# Antibody Recognition of a Bacillota S23 Ribosomal Protein

The surface covered by the antibody Fv was a largely helical patch on an S23 ribosomal protein from Bacillota. It combined charged and hydrophobic side chains with a short loop bearing a glutamate. All complexes described here were modeled, and all binding outcomes were predicted rather than measured.

Target sequence: MFFQKMIVWDKAKKLTIDTYRLVKFLPKEELYSLSDQMRRAAISIISNIAEGSGRVTARETRYFLGIARGSVNELHAQLIVCQELEYLTQAQVKPLMALSDEVRRMLTSLIAKESYD

Starting Fv: VH: EVQLQESGPSLVKPSQTLSLTCSVTGDPVKSNQWSWIRKFPGNKLEYMGYITRLGNPNYHPSLKSRISITRDTSKNQYYLQLNSVTTEDTATYYCASSSEFVWGAGTTVTVSS VL: DIVLTQSPATLSVTPGDSVSLSCRASQSVLKALHWYQQKSHESPRLLIKYGDERNSGIPSRFSGSGSGTDFTLSINSVETEDFGMYFCQQVLSQNATFGGGTKLEIK

Predicted starting complex, target first:
């Protein structure tokens, strides 16, 4: 599929997989709250990138890439909360926060390109 | 600049308790995560445990029954207590900051009669 | 426990050679892996953090790569001061662990 060739999709996929691995360190009482919300935010990123890549118009593409970027911000905020609650250490969250920033920057660039088409 | 200095006895008898102090300068002890690490003869490193910014300790499972890591924020120090030592606890003990990647110079503790 | 296996155990080289040291984790540690150098009678010195970030003050001949389970420390053109022990450490789990080390020695 075309979206599988996109660098941003590959990076977002890695972010999703790593999020699934990292939430296993959260307390069991968060299984159906913070852990679940983080998994959903991660899945929303890859799903909306794939959705936007299949759209015909630039406006439609920007719409779904915008949703994906919003989900990146949500996940990033959730990682900050995990660190502040000491559910996760700085060493655990830093790789995912760095990857989320990279994905956000790529989405921002792609959205800007679609604005001129 | 963060600096860490270990202090305590260099010789401890078997079955006694090993008590070490890490004095921290350049950063408040309450603001960071601090760990104890030891190096055995033969260059094996073991991560013993840490105390978090909120004061919660975490210990290596093999040591959990006899280790305690505590801190005193007013003295800017944190501590290692290892109960019921044996000769296998002979090692160089290091305190270290997790977020600054700074290690103390280390203190060698020998456990022998 | 996450086991780190370092290879080779000993690496004999001539100054000027380029080398690669391996660290393999028993399960993914994401990029939560650090590399340390330790010379005789010294405390460990951080070289690379988070898989590939060179620590401040570390010469550019040192580099790290990898994520997940396979990590590499590379030294381009080994210098005489580089001989000593090299350790990897994972910090993903609360029970952080070290690898067994690689001794870099003069041939």
């Amino acid at each position: 599929m075309f979206f599988q060739k996109m660098i941003v999709w590959d990076k977002a996929k890695k972010l999703t997989i790593d999020t699934y691995r990292l939430v296993k360190f959260l307390p069991k009482e968060e299984l159906y709250s913070l852990s679940d919300q983080m998994r959903r935010a991660a899945i929303s990123i890859i799903s909306n990138i794939a959705e936007g890549s299949g759209r015909v118009t630039a406006r439609e593409t920007r719409y779904f890439l915008g949703i994906a970027r919003g989900s990146v911000n949500e996940l990033h905020a959730q990682l900050i909360v995990c660190q502040e609650l000491e559910y996760l250490t700085q060493a655990q969250v830093k790789p995912l926060m760095a990857l989320s920033d990279e994905v956000r920057r790529m989405l921002t660039s792609l959205i800007a390109k679609e604005s001129y088409d | 600049e963060v600096q860490l200095q270990e202090s305590g006895p260099s010789l401890v008898k078997p079955s006694q308790t090993l008590s070490l102090t890490c004095s921290v300068t350049g950063d408040p002890v309450k603001s960071n995560q601090w760990s104890w690490i030891r190096k055995f003869p033969g260059n094996k490193l073991e991560y013993m445990g840490y105390i978090t910014r909120l004061g919660n300790p975490n210990y290596h499972p093999s040591l959990k029954s006899r280790i305690s890591i505590t801190r005193d924020t007013s003295k800017n120090q944190y501590y290692l207590q290892l109960n019921s030592v044996t000769t296998e606890d002979t090692a160089t003990y290091y305190c270290a900051s997790s977020s600054e990647f700074v290690w103390g110079a280390g203190t060698t503790v020998t456990v022998s009669s | 426990d996450i086991v780190l296996t370092q290879s080779p155990a000993t690496l004999s080289v001539t100054p000027g050679d380029s080398v690669s040291l391996s660290c393999r984790a028993s399960q993914s540690v994401l990029k939560a892996l650090h590399w340390y150098q330790q010379k005789s009678h010294e405390s460990p010195r951080l070289l690379i953090k988070y898989g590939d970030e060179r620590n401040s003050g570390i010469p550019s001949r040192f580099s790290g790569s990898g994520s997940g389970t396979d990590f590499t420390l590379s030294i381009n053109s080994v210098e005489t001061e580089d001989f000593g022990m090299y350790f990897c450490q994972q910090v993903l789990s609360q029970n952080a662990t070290f690898g067994g080390g690689t001794k870099l020695e003069i041939k």

Residues are numbered sequentially along each chain, not by an antibody convention. Initially, heavy-chain T52, R53 and L54 in CDR-H2 gathered around target E86. Light-chain S28, L30 and L92 covered target D18, R21, F25 and Q92, while light-chain K31, Y50, E53 and V91 met the stretch containing target A91, K94 and P95. Each round mutated the running best, beginning with this design.

## 1. Heavy-chain L54G + light-chain Y50K

With L54G + Y50K, predicted engagement was severely impaired, and no reliable pose emerged. Glycine removed the side chain resting on target E86, while lysine replaced the CDR-L2 ring lying across target A91, K94 and P95. Lost packing at either site may have been responsible.

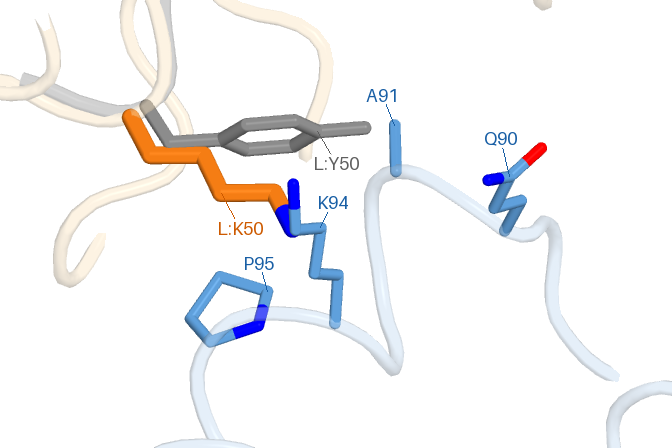
Light-chain Y50K, overlaid on the earlier pose near target A91, K94 and P95, with the old side chain gray, the new one orange and target residues blue. These views use one predicted model apiece and draw its polar contacts as dashes; only those that persist from model to model count as bonds in the text.

## 2. Heavy-chain L54R + light-chain S28G + L92I

Once L54R + S28G + L92I was introduced, the Fv became a weaker predicted binder, with an uncertain placement. The original residues had touched target E86, R21 and F25, respectively. Arginine could in principle complement E86, but its effect was inseparable from the light-chain changes.

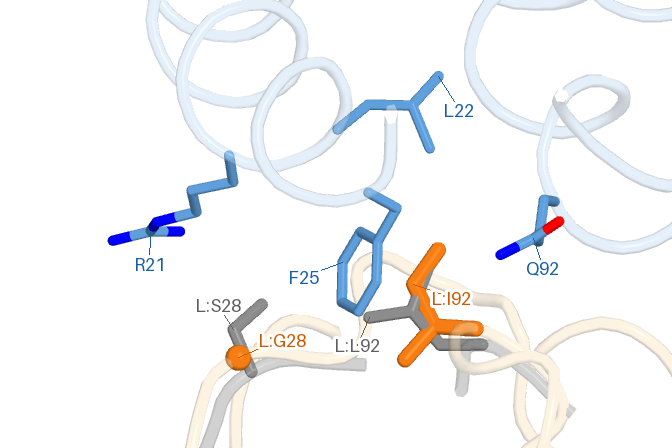
Light-chain L92I and S28G with target R21, L22, F25 and Q92.

## 3. Heavy-chain T52S + S99D

Relative to the running best, T52S + S99D gave a better predicted binder and was carried forward. Serine kept the hydrogen bond to target E86, and aspartate in CDR-H3 settled against target Q90, previously only grazed. These changes apparently outweighed two lost salt bridges, from heavy-chain R53 to target E86 and light-chain E53 to target K94.

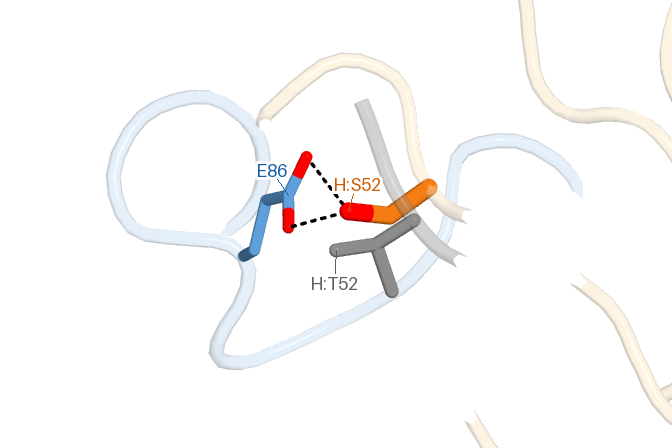
Heavy-chain T52S beside target E86.

## 4. Heavy-chain L54Y + light-chain V91L

L54Y + V91L left predicted affinity essentially unchanged and was not retained. Tyrosine still packed on target E86 but traded a backbone hydrogen bond there for a hydrogen bond to target E84. Leucine, like valine, contacted target A91. New hydrogen bonds from heavy-chain N56 to target E86 and light-chain Q94 to the target Y87 backbone brought no net benefit.

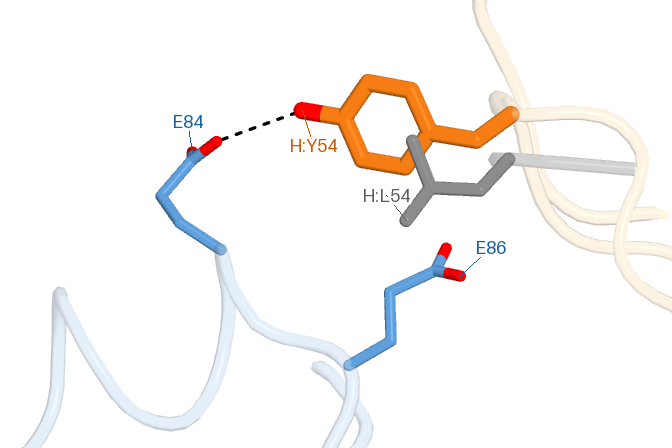
Heavy-chain L54Y with target E84 and E86.

## 5. Heavy-chain S52R + L54H + D99S

When the Fv took on S52R + L54H + D99S, modeled engagement fell sharply. Histidine preserved leucine's contacts, but arginine lay against target E86 without serine's hydrogen bond, and S99 largely withdrew from target Q90. Those losses plausibly mattered more than the restored salt bridge between light-chain E53 and target K94.

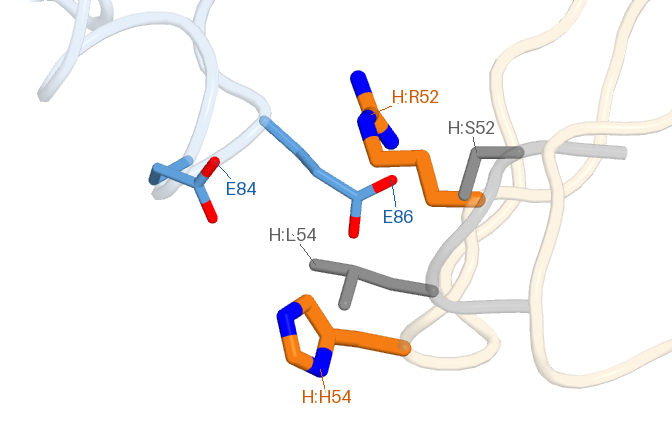
Heavy-chain L54H and S52R with target E84 and E86.

## 6. Heavy-chain S52T + light-chain L92R

S52T + L92R produced a much weaker predicted binder without a dependable pose. Threonine had bonded to target E86 in the starting design, so suspicion fell mainly on arginine. It replaced a CDR-L3 leucine against target F25, introducing positive charge near target R21.

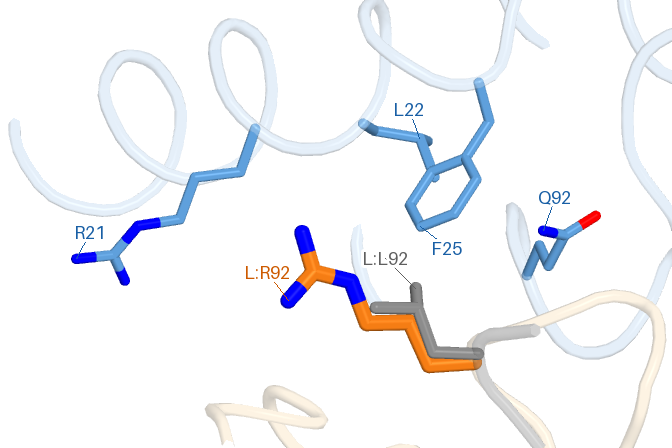
Light-chain L92R with target R21, L22, F25 and Q92.

## 7. Heavy-chain L54N + light-chain L30A + Y50I

Against the running best, L54N + L30A + Y50I was predicted to bind far more poorly, and its pose was unresolved. The three positions had packed on target E86, on D18 and R21, and on A91, K94 and P95, respectively. Each replacement offered less nonpolar surface, a possible common cause.

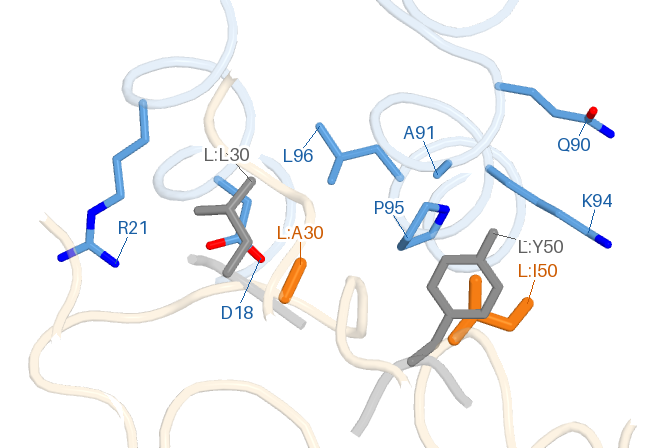
Light-chain L30A and Y50I with target D18, R21, A91, K94 and P95.

## 8. Light-chain S28I + L92D

S28I + L92D lowered computed affinity greatly, leaving no trustworthy pose. Isoleucine added bulk beside target R21, while aspartate put a charge where leucine had met target F25. A carboxylate would be expected to suit that aromatic surface poorly.

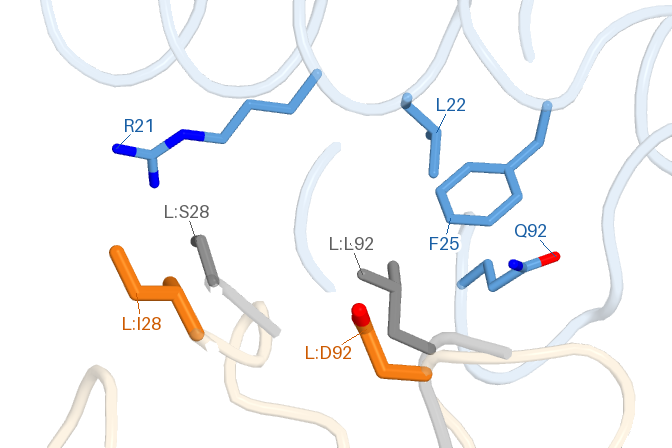
Light-chain L92D and S28I with target R21, L22, F25 and Q92.

## 9. Heavy-chain Y50N + light-chain L30P

With Y50N + L30P, predicted engagement was strongly impaired and the placement uncertain. This heavy-chain tyrosine had only brushed target T89, whereas the leucine had packed on target D18 and R21. Proline may have distorted CDR-L1, although the tyrosine could also have supported the antibody's own structure.

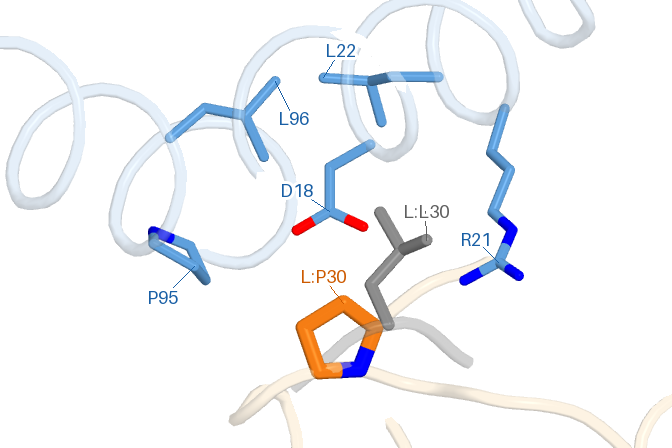
Light-chain L30P near target D18 and R21.

## 10. Heavy-chain S52T + R53Y + light-chain Y50F

Once S52T + R53Y + Y50F was introduced, the Fv became a far weaker predicted binder with no settled pose. Two mutations altered residues hydrogen-bonded to target E86, one removing a nearby positive charge. The third deleted a hydroxyl from the ring on target A91, K94 and P95.

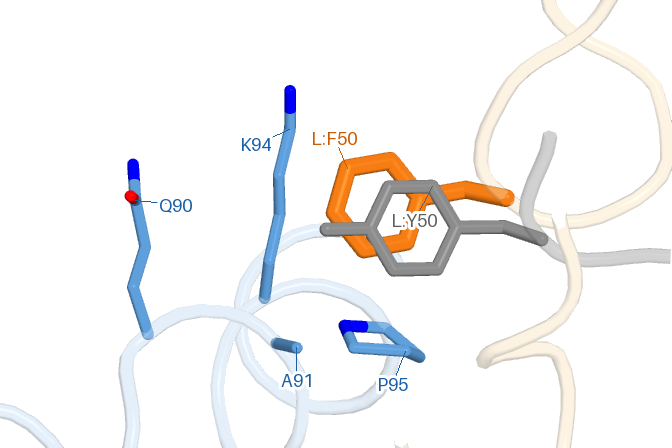
Light-chain Y50F with target Q90, A91, K94 and P95.

## 11. Heavy-chain R53H

Relative to the running best, R53H alone gave a poorer predicted binder. Arginine had made a backbone hydrogen bond with target E86, which histidine scarcely reached. The shorter, mostly neutral side chain may have shifted the loop and weakened its attraction to the glutamate.

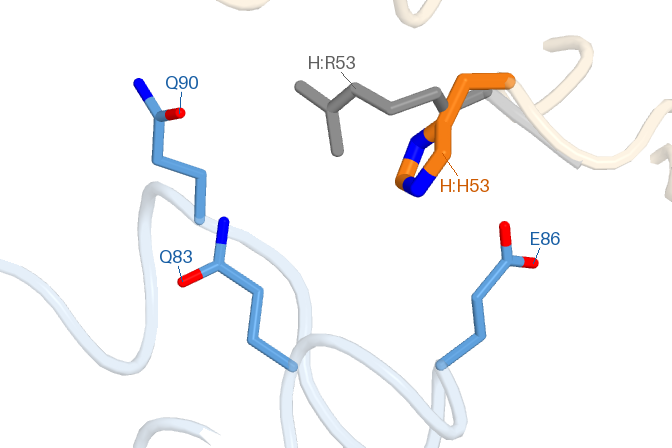
Heavy-chain R53H with target Q83, E86 and Q90.

## 12. Heavy-chain D99N + light-chain L92D

D99N + L92D reduced predicted affinity markedly, and no pose was convincing. Asparagine neutralized the residue against target Q90, while aspartate again displaced the leucine on target F25. The parallel with round 8 implicated L92D, although it was never tested alone.

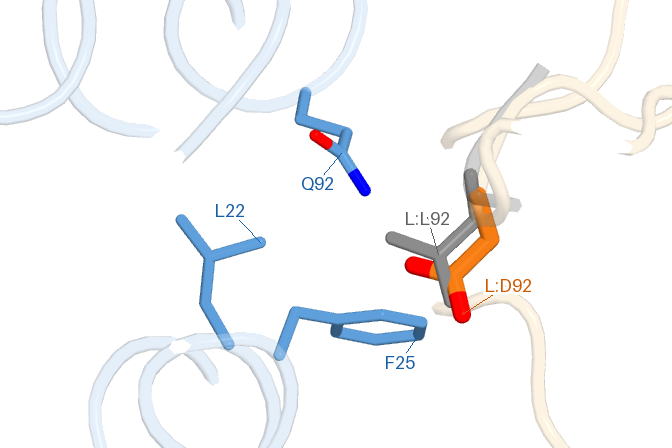
Light-chain L92D, overlaid on the earlier pose near target L22, F25 and Q92.

## 13. Light-chain S28N + Y50F

When the Fv took on S28N + Y50F, modeled engagement was impaired. Asparagine still touched target R21, and phenylalanine still covered target A91, K94 and P95, so the contacts did not explain the decline.

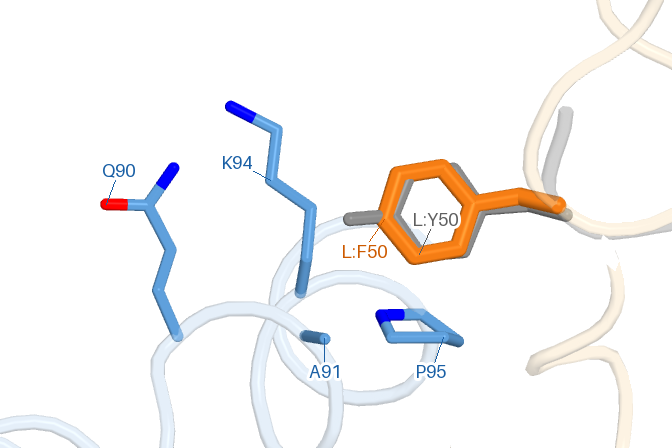
Light-chain Y50F with target Q90, A91, K94 and P95.

## 14. Heavy-chain L54K + light-chain A32T

L54K + A32T made a tighter predicted binder, which became the running best. Lysine retained leucine's packing and backbone hydrogen bond at target E86 and added a hydrogen bond to the target E84 backbone. In CDR-L1, threonine packed on target P95, where alanine had merely skimmed target A91. Either addition could have contributed.

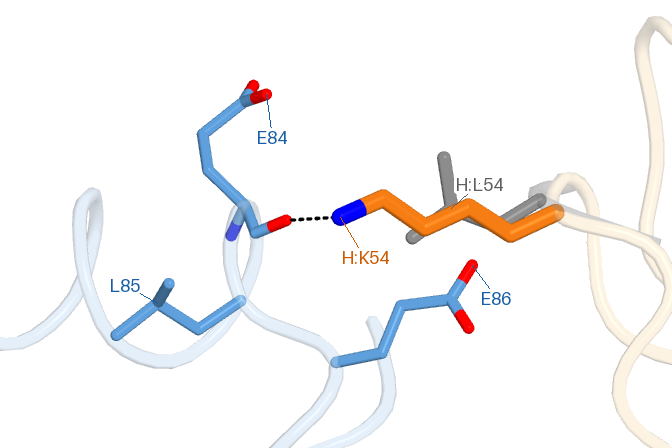
Heavy-chain L54K with target E84, L85 and E86.

## 15. Heavy-chain G55A + light-chain L30V + L92W

Compared with the running best, G55A + L30V + L92W improved predicted binding and was adopted. Tryptophan kept the backbone hydrogen bond to target Q92 and extended packing from F25 alone to R21, L22, F25, Q92 and L96. Valine retained target D18 but released R21, and position 55 still made no stable contact. Light-chain T32 shifted from target P95 to A91, packing there and bonding to its backbone. The broad indole was the likeliest contributor, though it was not isolated.

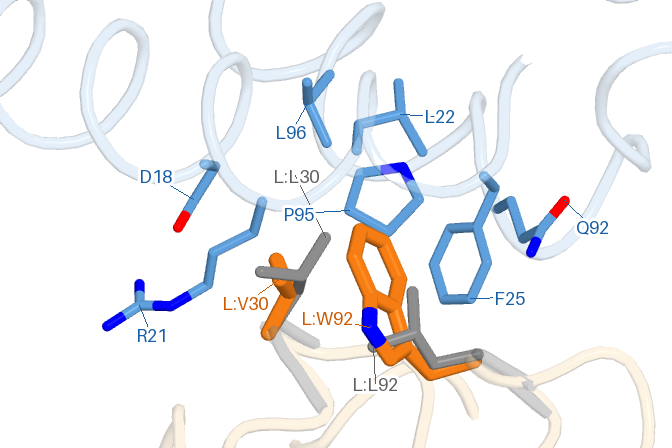
Light-chain L92W and L30V with target D18, R21, L22, F25, Q92 and L96.

## 16. Light-chain V91M

V91M raised predicted affinity and was kept. Valine had packed on target A91, yet methionine only lightly touched target A91 and Q92. Direct contacts therefore did not account for the gain.

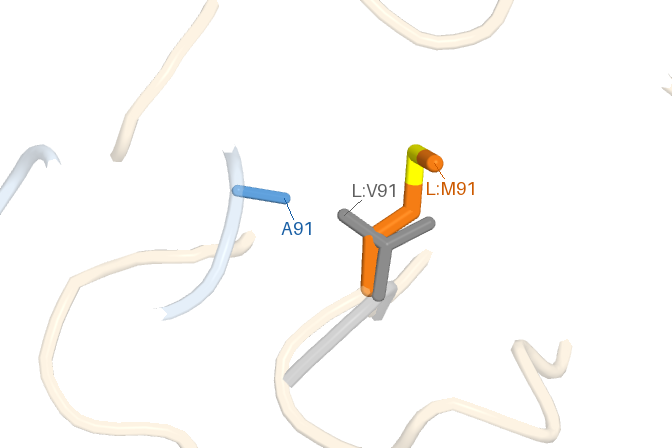
Light-chain V91M beside target A91.

## What the predictions favored

The best design came from round 16 and was predicted to bind far better than the start, with a confidently modeled interface. It carried heavy-chain T52S + L54K + G55A + S99D and light-chain L30V + A32T + V91M + L92W.

Final Fv: VH: EVQLQESGPSLVKPSQTLSLTCSVTGDPVKSNQWSWIRKFPGNKLEYMGYISRKANPNYHPSLKSRISITRDTSKNQYYLQLNSVTTEDTATYYCASSDEFVWGAGTTVTVSS VL: DIVLTQSPATLSVTPGDSVSLSCRASQSVVKTLHWYQQKSHESPRLLIKYGDERNSGIPSRFSGSGSGTDFTLSINSVETEDFGMYFCQQMWSQNATFGGGTKLEIK

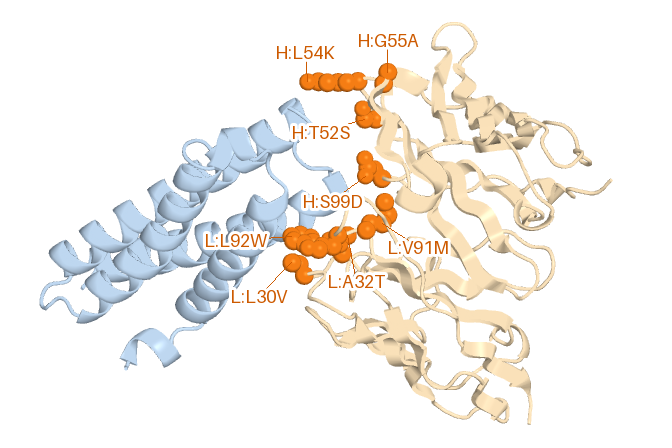
The final complex, with the target pale blue, the binder pale orange and side chains differing from the start as orange spheres.

Around target E86, the predictions favored hydrogen-bonding partners: small heavy-chain S52, basic R53 and K54, and polar N56. Heavy-chain D99 supplied packing against target Q90.

On the helices, they favored a large aromatic at light-chain 92, spanning target R21, L22, F25, Q92 and L96, and tyrosine at light-chain 50 over A91, K94 and P95. Compact light-chain S28, V30 and T32 fitted against target R21, D18 and A91, respectively, and methionine was preferred to valine at light-chain 91.

The clearest substitution to avoid was histidine at heavy-chain 53. Charge at light-chain 92, replacement of light-chain Y50, and alanine or proline at light-chain 30 were also disfavored, though only in combination with other mutations.